# Interface substitutions in a minibinder against a STAS/SEC14 domain-containing protein

The target is a STAS/SEC14 domain-containing protein from Cyanophyceae.

Target sequence: MPTQINAPPAIDYAPLELQGELIAMQELTIEELLTIAQSQIPESQQELHFQLLEKNQNNQLSESDRLLLKSLRVSADYLMLKKAYAYALLKWRGFSLPDFEQLV

Starting binder sequence: LTKEEEEYEVKMLTLSLAFFHAFVIQDGKKFSEVSFKEFKKMVKLFAGGNPITKKDLRKAHKEFKKKP

Backbone model:
């Protein structure tokens, strides 16, 4: 594997609970990084998340719904950060990325 | 949701976009020069189905533009 002179993209400002996983991503293969970069939240989870946001907006959120919504938001934000970092690692390794309009 | 939970969402979005802009886009623009339209376009590339509200997007863009 070619050696880079520069360190990988810094993750020091990421939430502490995520830093270990982001560091582990630095050792993933190109194929594994592409899988993460192109990943999506499952459609049923997206629908549930949207429904809970509507309940929250209408002040209809029960205590169990509140806990579920909090968990879904954390999970979605976590994936989003991992996807962004996967793209950064791919570029850092010199992988030729399509322009951002083709990254869907 | 509480104000603290909303602020967490904005922080996570801002951080993700800072990574993407700094390390992937690298078009020479300062963070302050990225329009809201361009900002939204970047978010769509890696949101992965995260249902981010317009309110949170506006707040995150404001914080993003403050970065050096």
């Amino acid at each position: 594997m070619p050696t880079q002179i520069n360190a990988p993209p810094a993750i020091d400002y990421a939430p502490l609970e995520l830093q270990g996983e982001l560091i582990a991503m630095q050792e993933l293969t190109i194929e594994e990084l592409l899988t993460i970069a192109q990943s999506q939240i499952p459609e049923s989870q997206q629908e549930l998340h949207f429904q809970l946001l509507e309940k929250n907006q209408n002040n209809q959120l029960s205590e169990s719904d509140r806990l579920l919504l909090k968990s879904l938001r954390v999970s979605a934000d976590y994936l989003m950060l991992k996807k962004a970092y996967a793209y950064a690692l791919l570029k850092w390794r010199g992988f030729s990325l399509p322009d951002f309009e083709q990254l869907v | 949701l509480t104000k603290e939970e909303e602020e967490y969402e904005v922080k996570m979005l801002t951080l993700s976009l800072a990574f993407f802009h700094a390390f992937v886009i690298q078009d020479g623009k300062k963070f302050s020069e990225v329009s809201f339209k361009e900002f939204k376009k970047m978010v769509k590339l890696f949101a992965g189905g995260n249902p981010i509200t317009k309110k949170d997007l506006r707040k995150a863009h404001k914080e993003f533009k403050k970065k050096p």

All structures and binding outcomes described here are predictions, with no experimental measurement behind them.

## The surface around target D77 and H49

When A47V and N50V are introduced into the starting binder, the predicted complex is about as tight as before. Binder N50, in a loop, rests on target A76 and hydrogen-bonds to target D77. Valine gives up that bond but adds a nonpolar contact with target I41, which may compensate. Binder position 47, in helix 2, only grazes target M80 and K83 with either side chain. The starting design remains the template, the best design so far and the one from which the next variant is made.

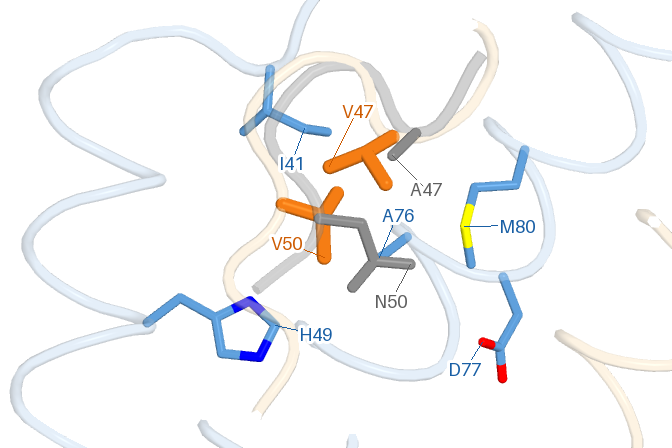
A47V and N50V near target I41, H49, A76, D77 and M80, with old side chains in gray, new ones in orange and target residues in blue. Throughout, dashed lines are the polar contacts of just the one model drawn; the text goes by what most predictions agree on, which may be fewer bonds.

With E9R, in helix 1, predicted affinity for the target improves. The original glutamate forms a salt bridge with target R73 but lies close to the like charge of target D77. Arginine reverses the arrangement, pairing with D77 while still lying against R73, now a like charge. Target R73 also gains binder E6 as a partner and loses binder D56. The benefit plausibly arises because helix 1 now offers a countercharge to both target residues. E9R is carried forward.

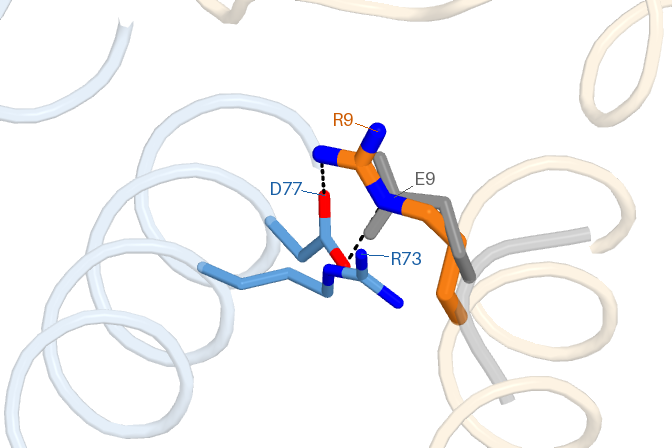
E9R beside target R73 and D77.

The computed verdict on P51T is neutral. This loop proline of the binder lies against target H49 and L53, whereas threonine retains only H49. Several helix 1 contacts shift as well, with gains alongside losses, and the template keeps its proline.

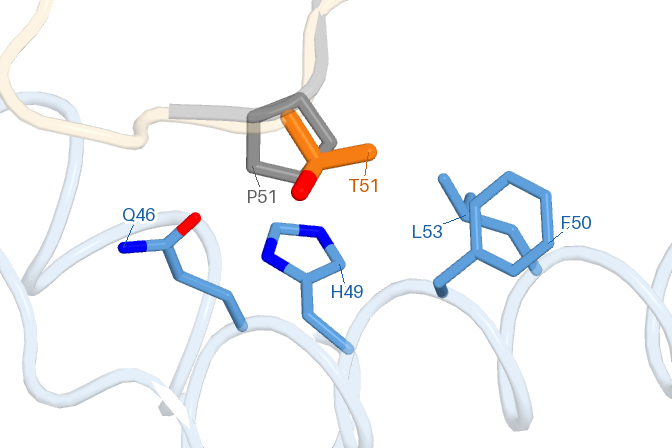
P51T with target Q46, H49, F50 and L53.

## Target lysines at either end of helix 1

In the Q26K variant, predicted recognition of the target is intact. Binder Q26, in the loop after helix 1, hydrogen-bonds to target K91. Lysine makes almost no contact there, as might be expected of two positive side chains. The hydrogen bond thus appears to contribute little, and the template is unchanged.

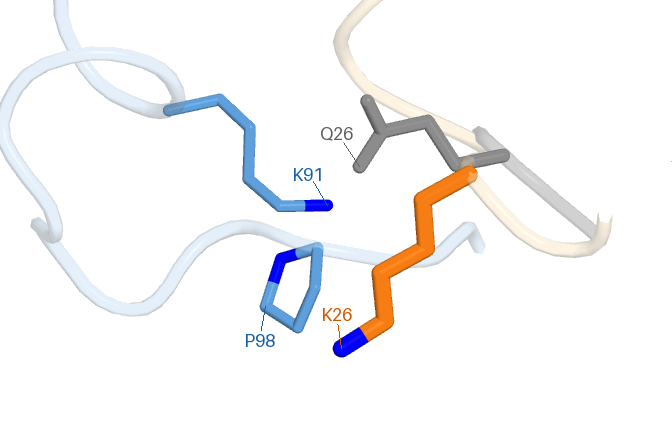
Q26K near target K91 and P98.

When E5A is introduced, the modelled complex is hardly different in strength. Binder E5, early in helix 1, forms salt bridges with target R66 and K70; alanine loses both and merely brushes target R73. Ion pairs at the rim of an interface often yield little net energy because water competes for the charges, which may apply here. The template retains E5.

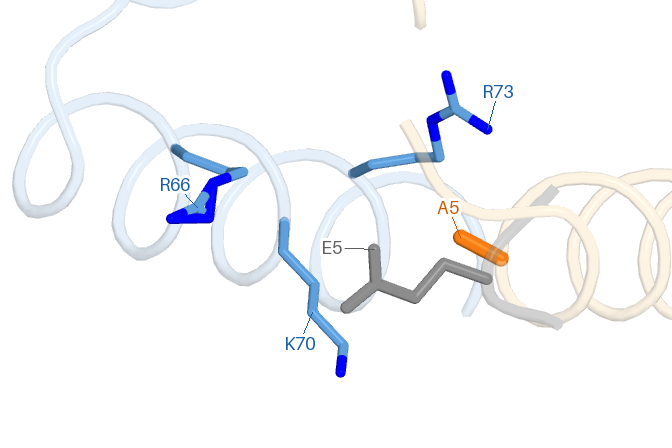
E5A with target R66, K70 and R73.

## Small side chains facing target A76 to L81

Predicted affinity is maintained with S16A. Binder S16, midway along helix 1, touches target M80 and L81, while alanine touches only L81. Either small residue seems acceptable against this nonpolar surface, and serine stays in the template.

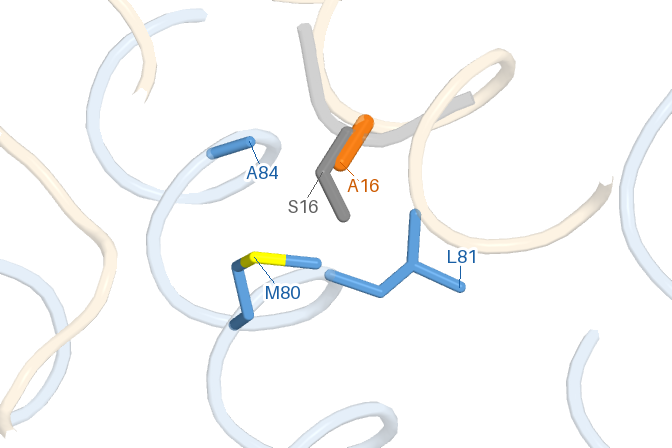
S16A facing target M80, L81 and A84.

For N50A, the prediction is again neutral. The binder's asparagine hydrogen-bonds to the backbone of target A76 and to target D77, whereas alanine scarcely reaches target I41, H49 and A76. Elsewhere, the salt bridge from binder E6 to target R73 disappears, and binder L45 meets target Y87. Together with the earlier valine variant, this suggests that the polar bonds at position 50 are dispensable. The substitution is not adopted.

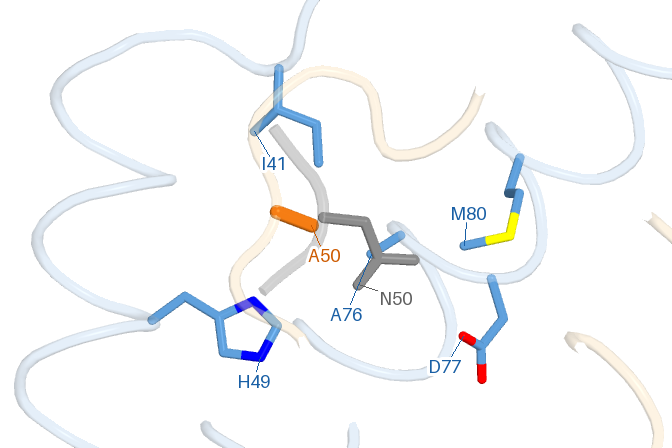
N50A among target I41, H49, A76, D77 and M80.

## The target's N-terminal loop and the interface rim

In the variant combining L15A and F23N, predicted recognition of the target is far better. Both positions lie on helix 1, facing the target's N-terminal loop. Binder L15 contacts target Y13, A14 and L81, of which alanine keeps only Y13, while N23 touches target P9 and A88 as the phenylalanine does. New contacts appear along the helix: binder Y8 hydrogen-bonds to target E17, binder K11 meets target P15, and binder A18 meets target Y13. Binder L1 and L45 lose target L69 and F100, respectively. Reduced bulk may let the helix settle more closely against the loop, but the effect cannot be assigned to either substitution alone. Both enter the template.

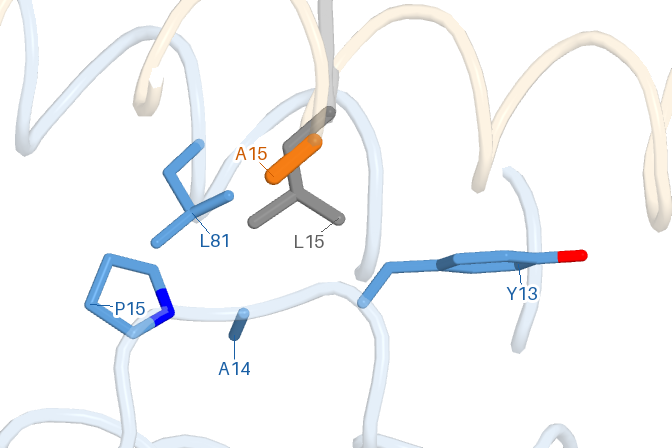
L15A with target Y13, A14, P15 and L81.

When Y8I and P51R are introduced together, the predicted complex is weaker. Binder Y8 rests on target P15 and hydrogen-bonds to target E17; isoleucine, shorter and without a hydroxyl, holds no lasting contact, and binder K11 also loses target P15. In the binder loop, arginine touches the same target residues as proline: H49, F50 and L53. The contacts point toward the loss of tyrosine, although removing proline could also loosen the loop, and the two effects are not separated. Neither substitution is kept.

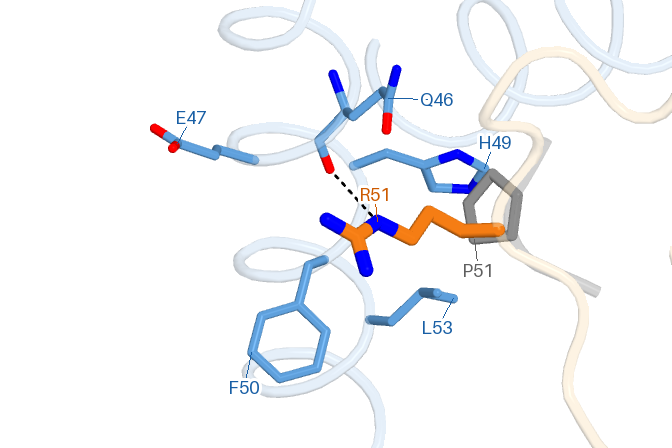
P51R near target Q46, E47, H49, F50 and L53.

With E5D, computed affinity holds at about the template's level. The shorter acid preserves the salt bridge to target K70 but loses the one to target R66. This tolerance agrees with the alanine variant at the same position, and glutamate remains in place.

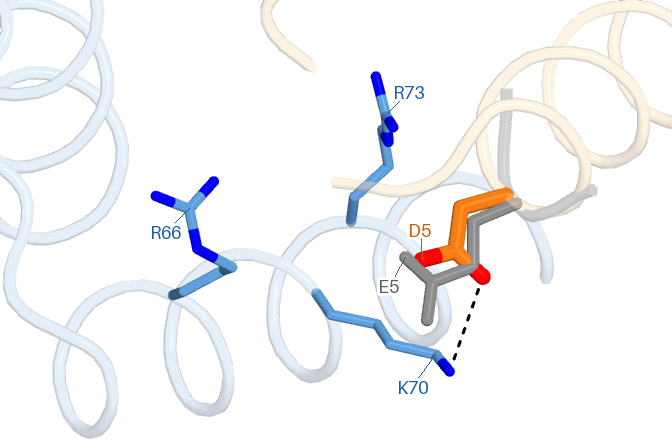
E5D beside target R66, K70 and R73.

## In and behind the hydrophobic centre

The predicted verdict on L17V is a gain. Neither leucine nor valine at this helix 1 position makes sustained contact with the target, so direct contacts do not explain the result. Elsewhere, binder F19 gains target A84 and binder L45 regains target F100, while binder S16, A22 and V24 lose target M80, Y13 and A88, respectively. A change in the binder's internal packing is one possible cause. L17V joins the template.

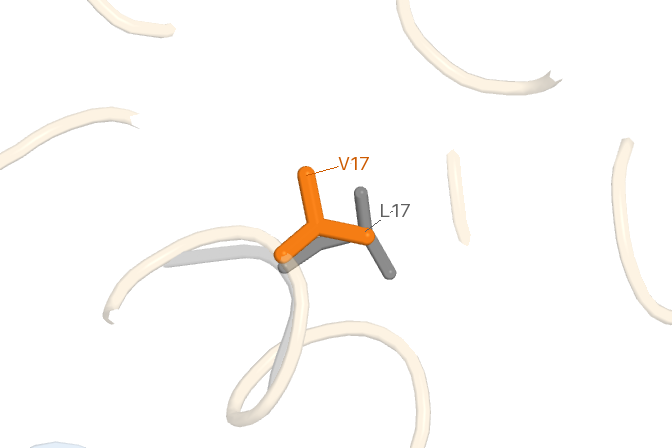
L17V in the binder, with no target residue close enough to be drawn.

In the F19I variant, modelled recognition is preserved. Binder F19 reaches from helix 1 into a broad pocket formed by target I11, Y13, A14, L22, L81, A84 and Y85. Isoleucine keeps only Y13 and Y85. It is still hydrophobic, which may suffice, but the contacts do not explain why so much packing can be lost without evident cost. The template keeps phenylalanine.

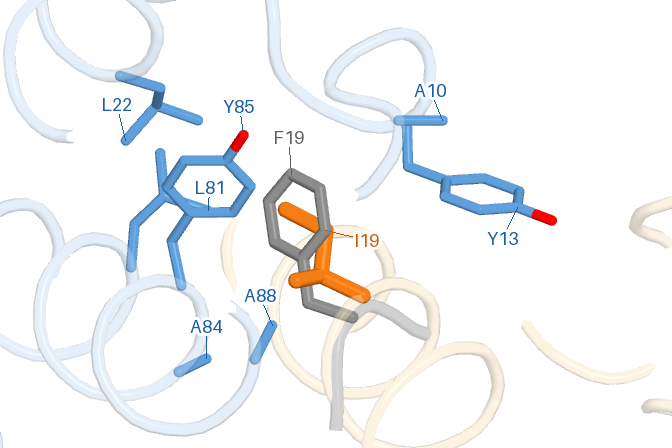
F19I among target A10, Y13, L22, L81, A84, Y85 and A88.

When F46L is introduced in helix 2, the complex is predicted to be tighter. Leucine occupies the same site as phenylalanine, against target M80, K83, A84 and Y87. The added contacts lie elsewhere: binder L1 with target K70, binder M12 with target Y78, and binder S16 with target M80. A smaller aliphatic side chain may fill this site while allowing helix 1 to seat more fully. F46L is carried forward.

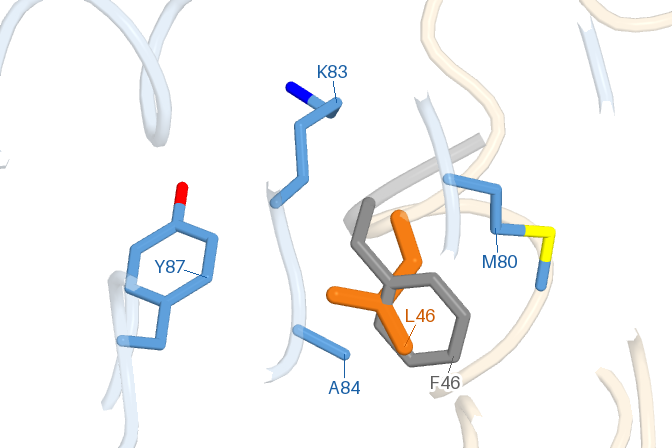
F46L against target M80, K83, A84 and Y87.

## The surface from target M80 to F100

Predicted affinity is essentially unchanged by F20Y. Binder F20, on helix 1, lies against target Y87, and tyrosine keeps that contact while also reaching target F100. Binder L46 meanwhile loses target K83. The site appears to accept either aromatic ring, and the template retains F20.

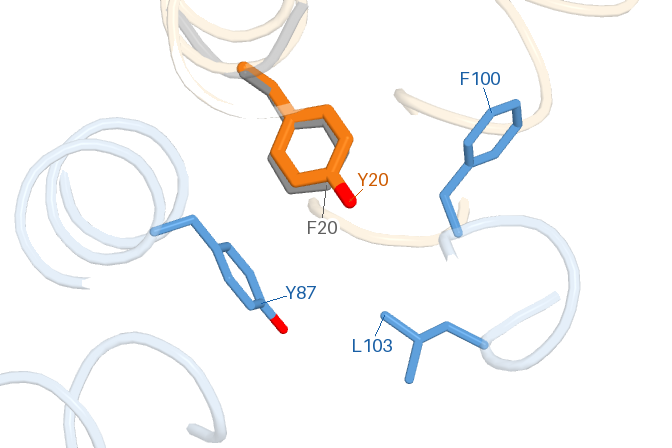
F20Y with target Y87, F100 and L103.

For V43Y, the computed verdict is a loss. Both side chains touch target M80 from helix 2, so the large ring finds no additional partner. Other contacts disappear, namely the salt bridge from binder E5 to target R66 and the packing of binder M12 and I25 against target Y78 and F100, respectively. Tyrosine may be too bulky here and shift the binder's helices on the target. Valine is retained.

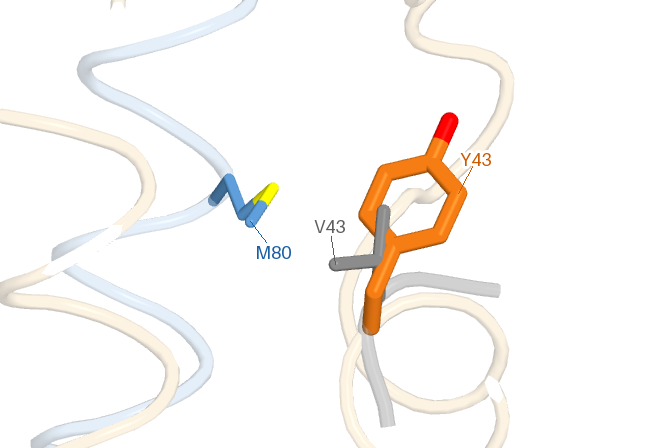
V43Y beside target M80.

In the I25M variant, recognition of the target is predicted to be intact. Binder I25, at the end of helix 1, rests on target F100, which the more flexible methionine only skims. Binder V24 and Q26 also lose their hydrogen bonds to target K91, although Q26 stays in contact with it. As with Q26K, this edge of the interface appears tolerant. The template is left as it is.

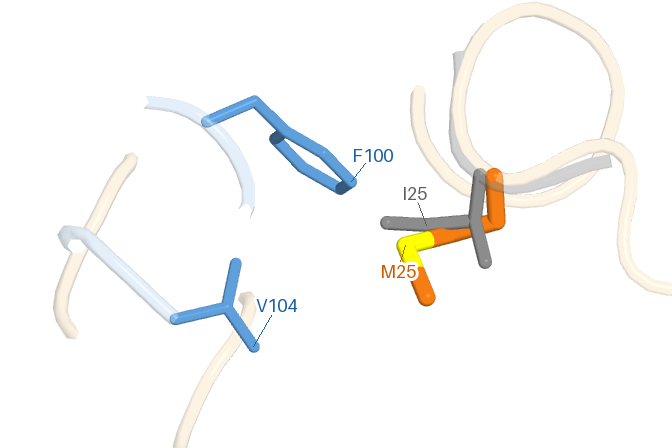
I25M near target F100 and V104.

## What the target asks of a binder

The best design in the series carries E9R, L15A, L17V, F23N and F46L. Its predicted binding is far better than that of the starting design, and its interface is modelled with confidence.

Final binder sequence: LTKEEEEYRVKMLTASVAFFHANVIQDGKKFSEVSFKEFKKMVKLLAGGNPITKKDLRKAHKEFKKKP

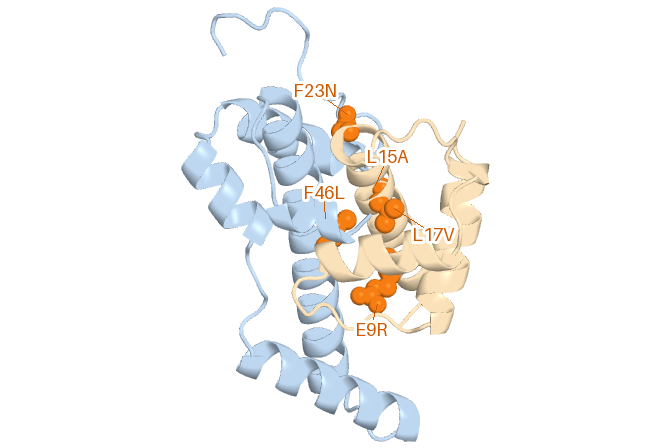
The whole final complex, with the target in pale blue, the binder in pale orange and the side chains that differ from the start as orange spheres.

The predictions favor a largely hydrophobic face over target M80, L81, A84 and Y87, supplied by binder M12, L13, F19 and F20 on helix 1 and V43 and L46 on helix 2. On helix 2, moderate size is preferred: leucine over phenylalanine at 46, and valine over tyrosine at 43. Facing the target's N-terminal loop, a small A15 and a polar N23 are favored as a pair over larger hydrophobic residues. Away from direct contact, valine is preferred to leucine at binder position 17.

Among polar contacts, the predictions favor arginine at binder position 9 opposite target D77, with binder E6 available to target R73. Binder Y8, which reaches target P15 and E17, is probably worth preserving, although it is replaced only together with P51. Binder positions 5, 16, 19, 20, 25, 26, 47 and 50 tolerate the substitutions examined, as does 51 with threonine. The features to avoid, on these predictions, are an acid beside target D77, aromatic bulk at binder positions 43 and 46, and large hydrophobic side chains at both 15 and 23.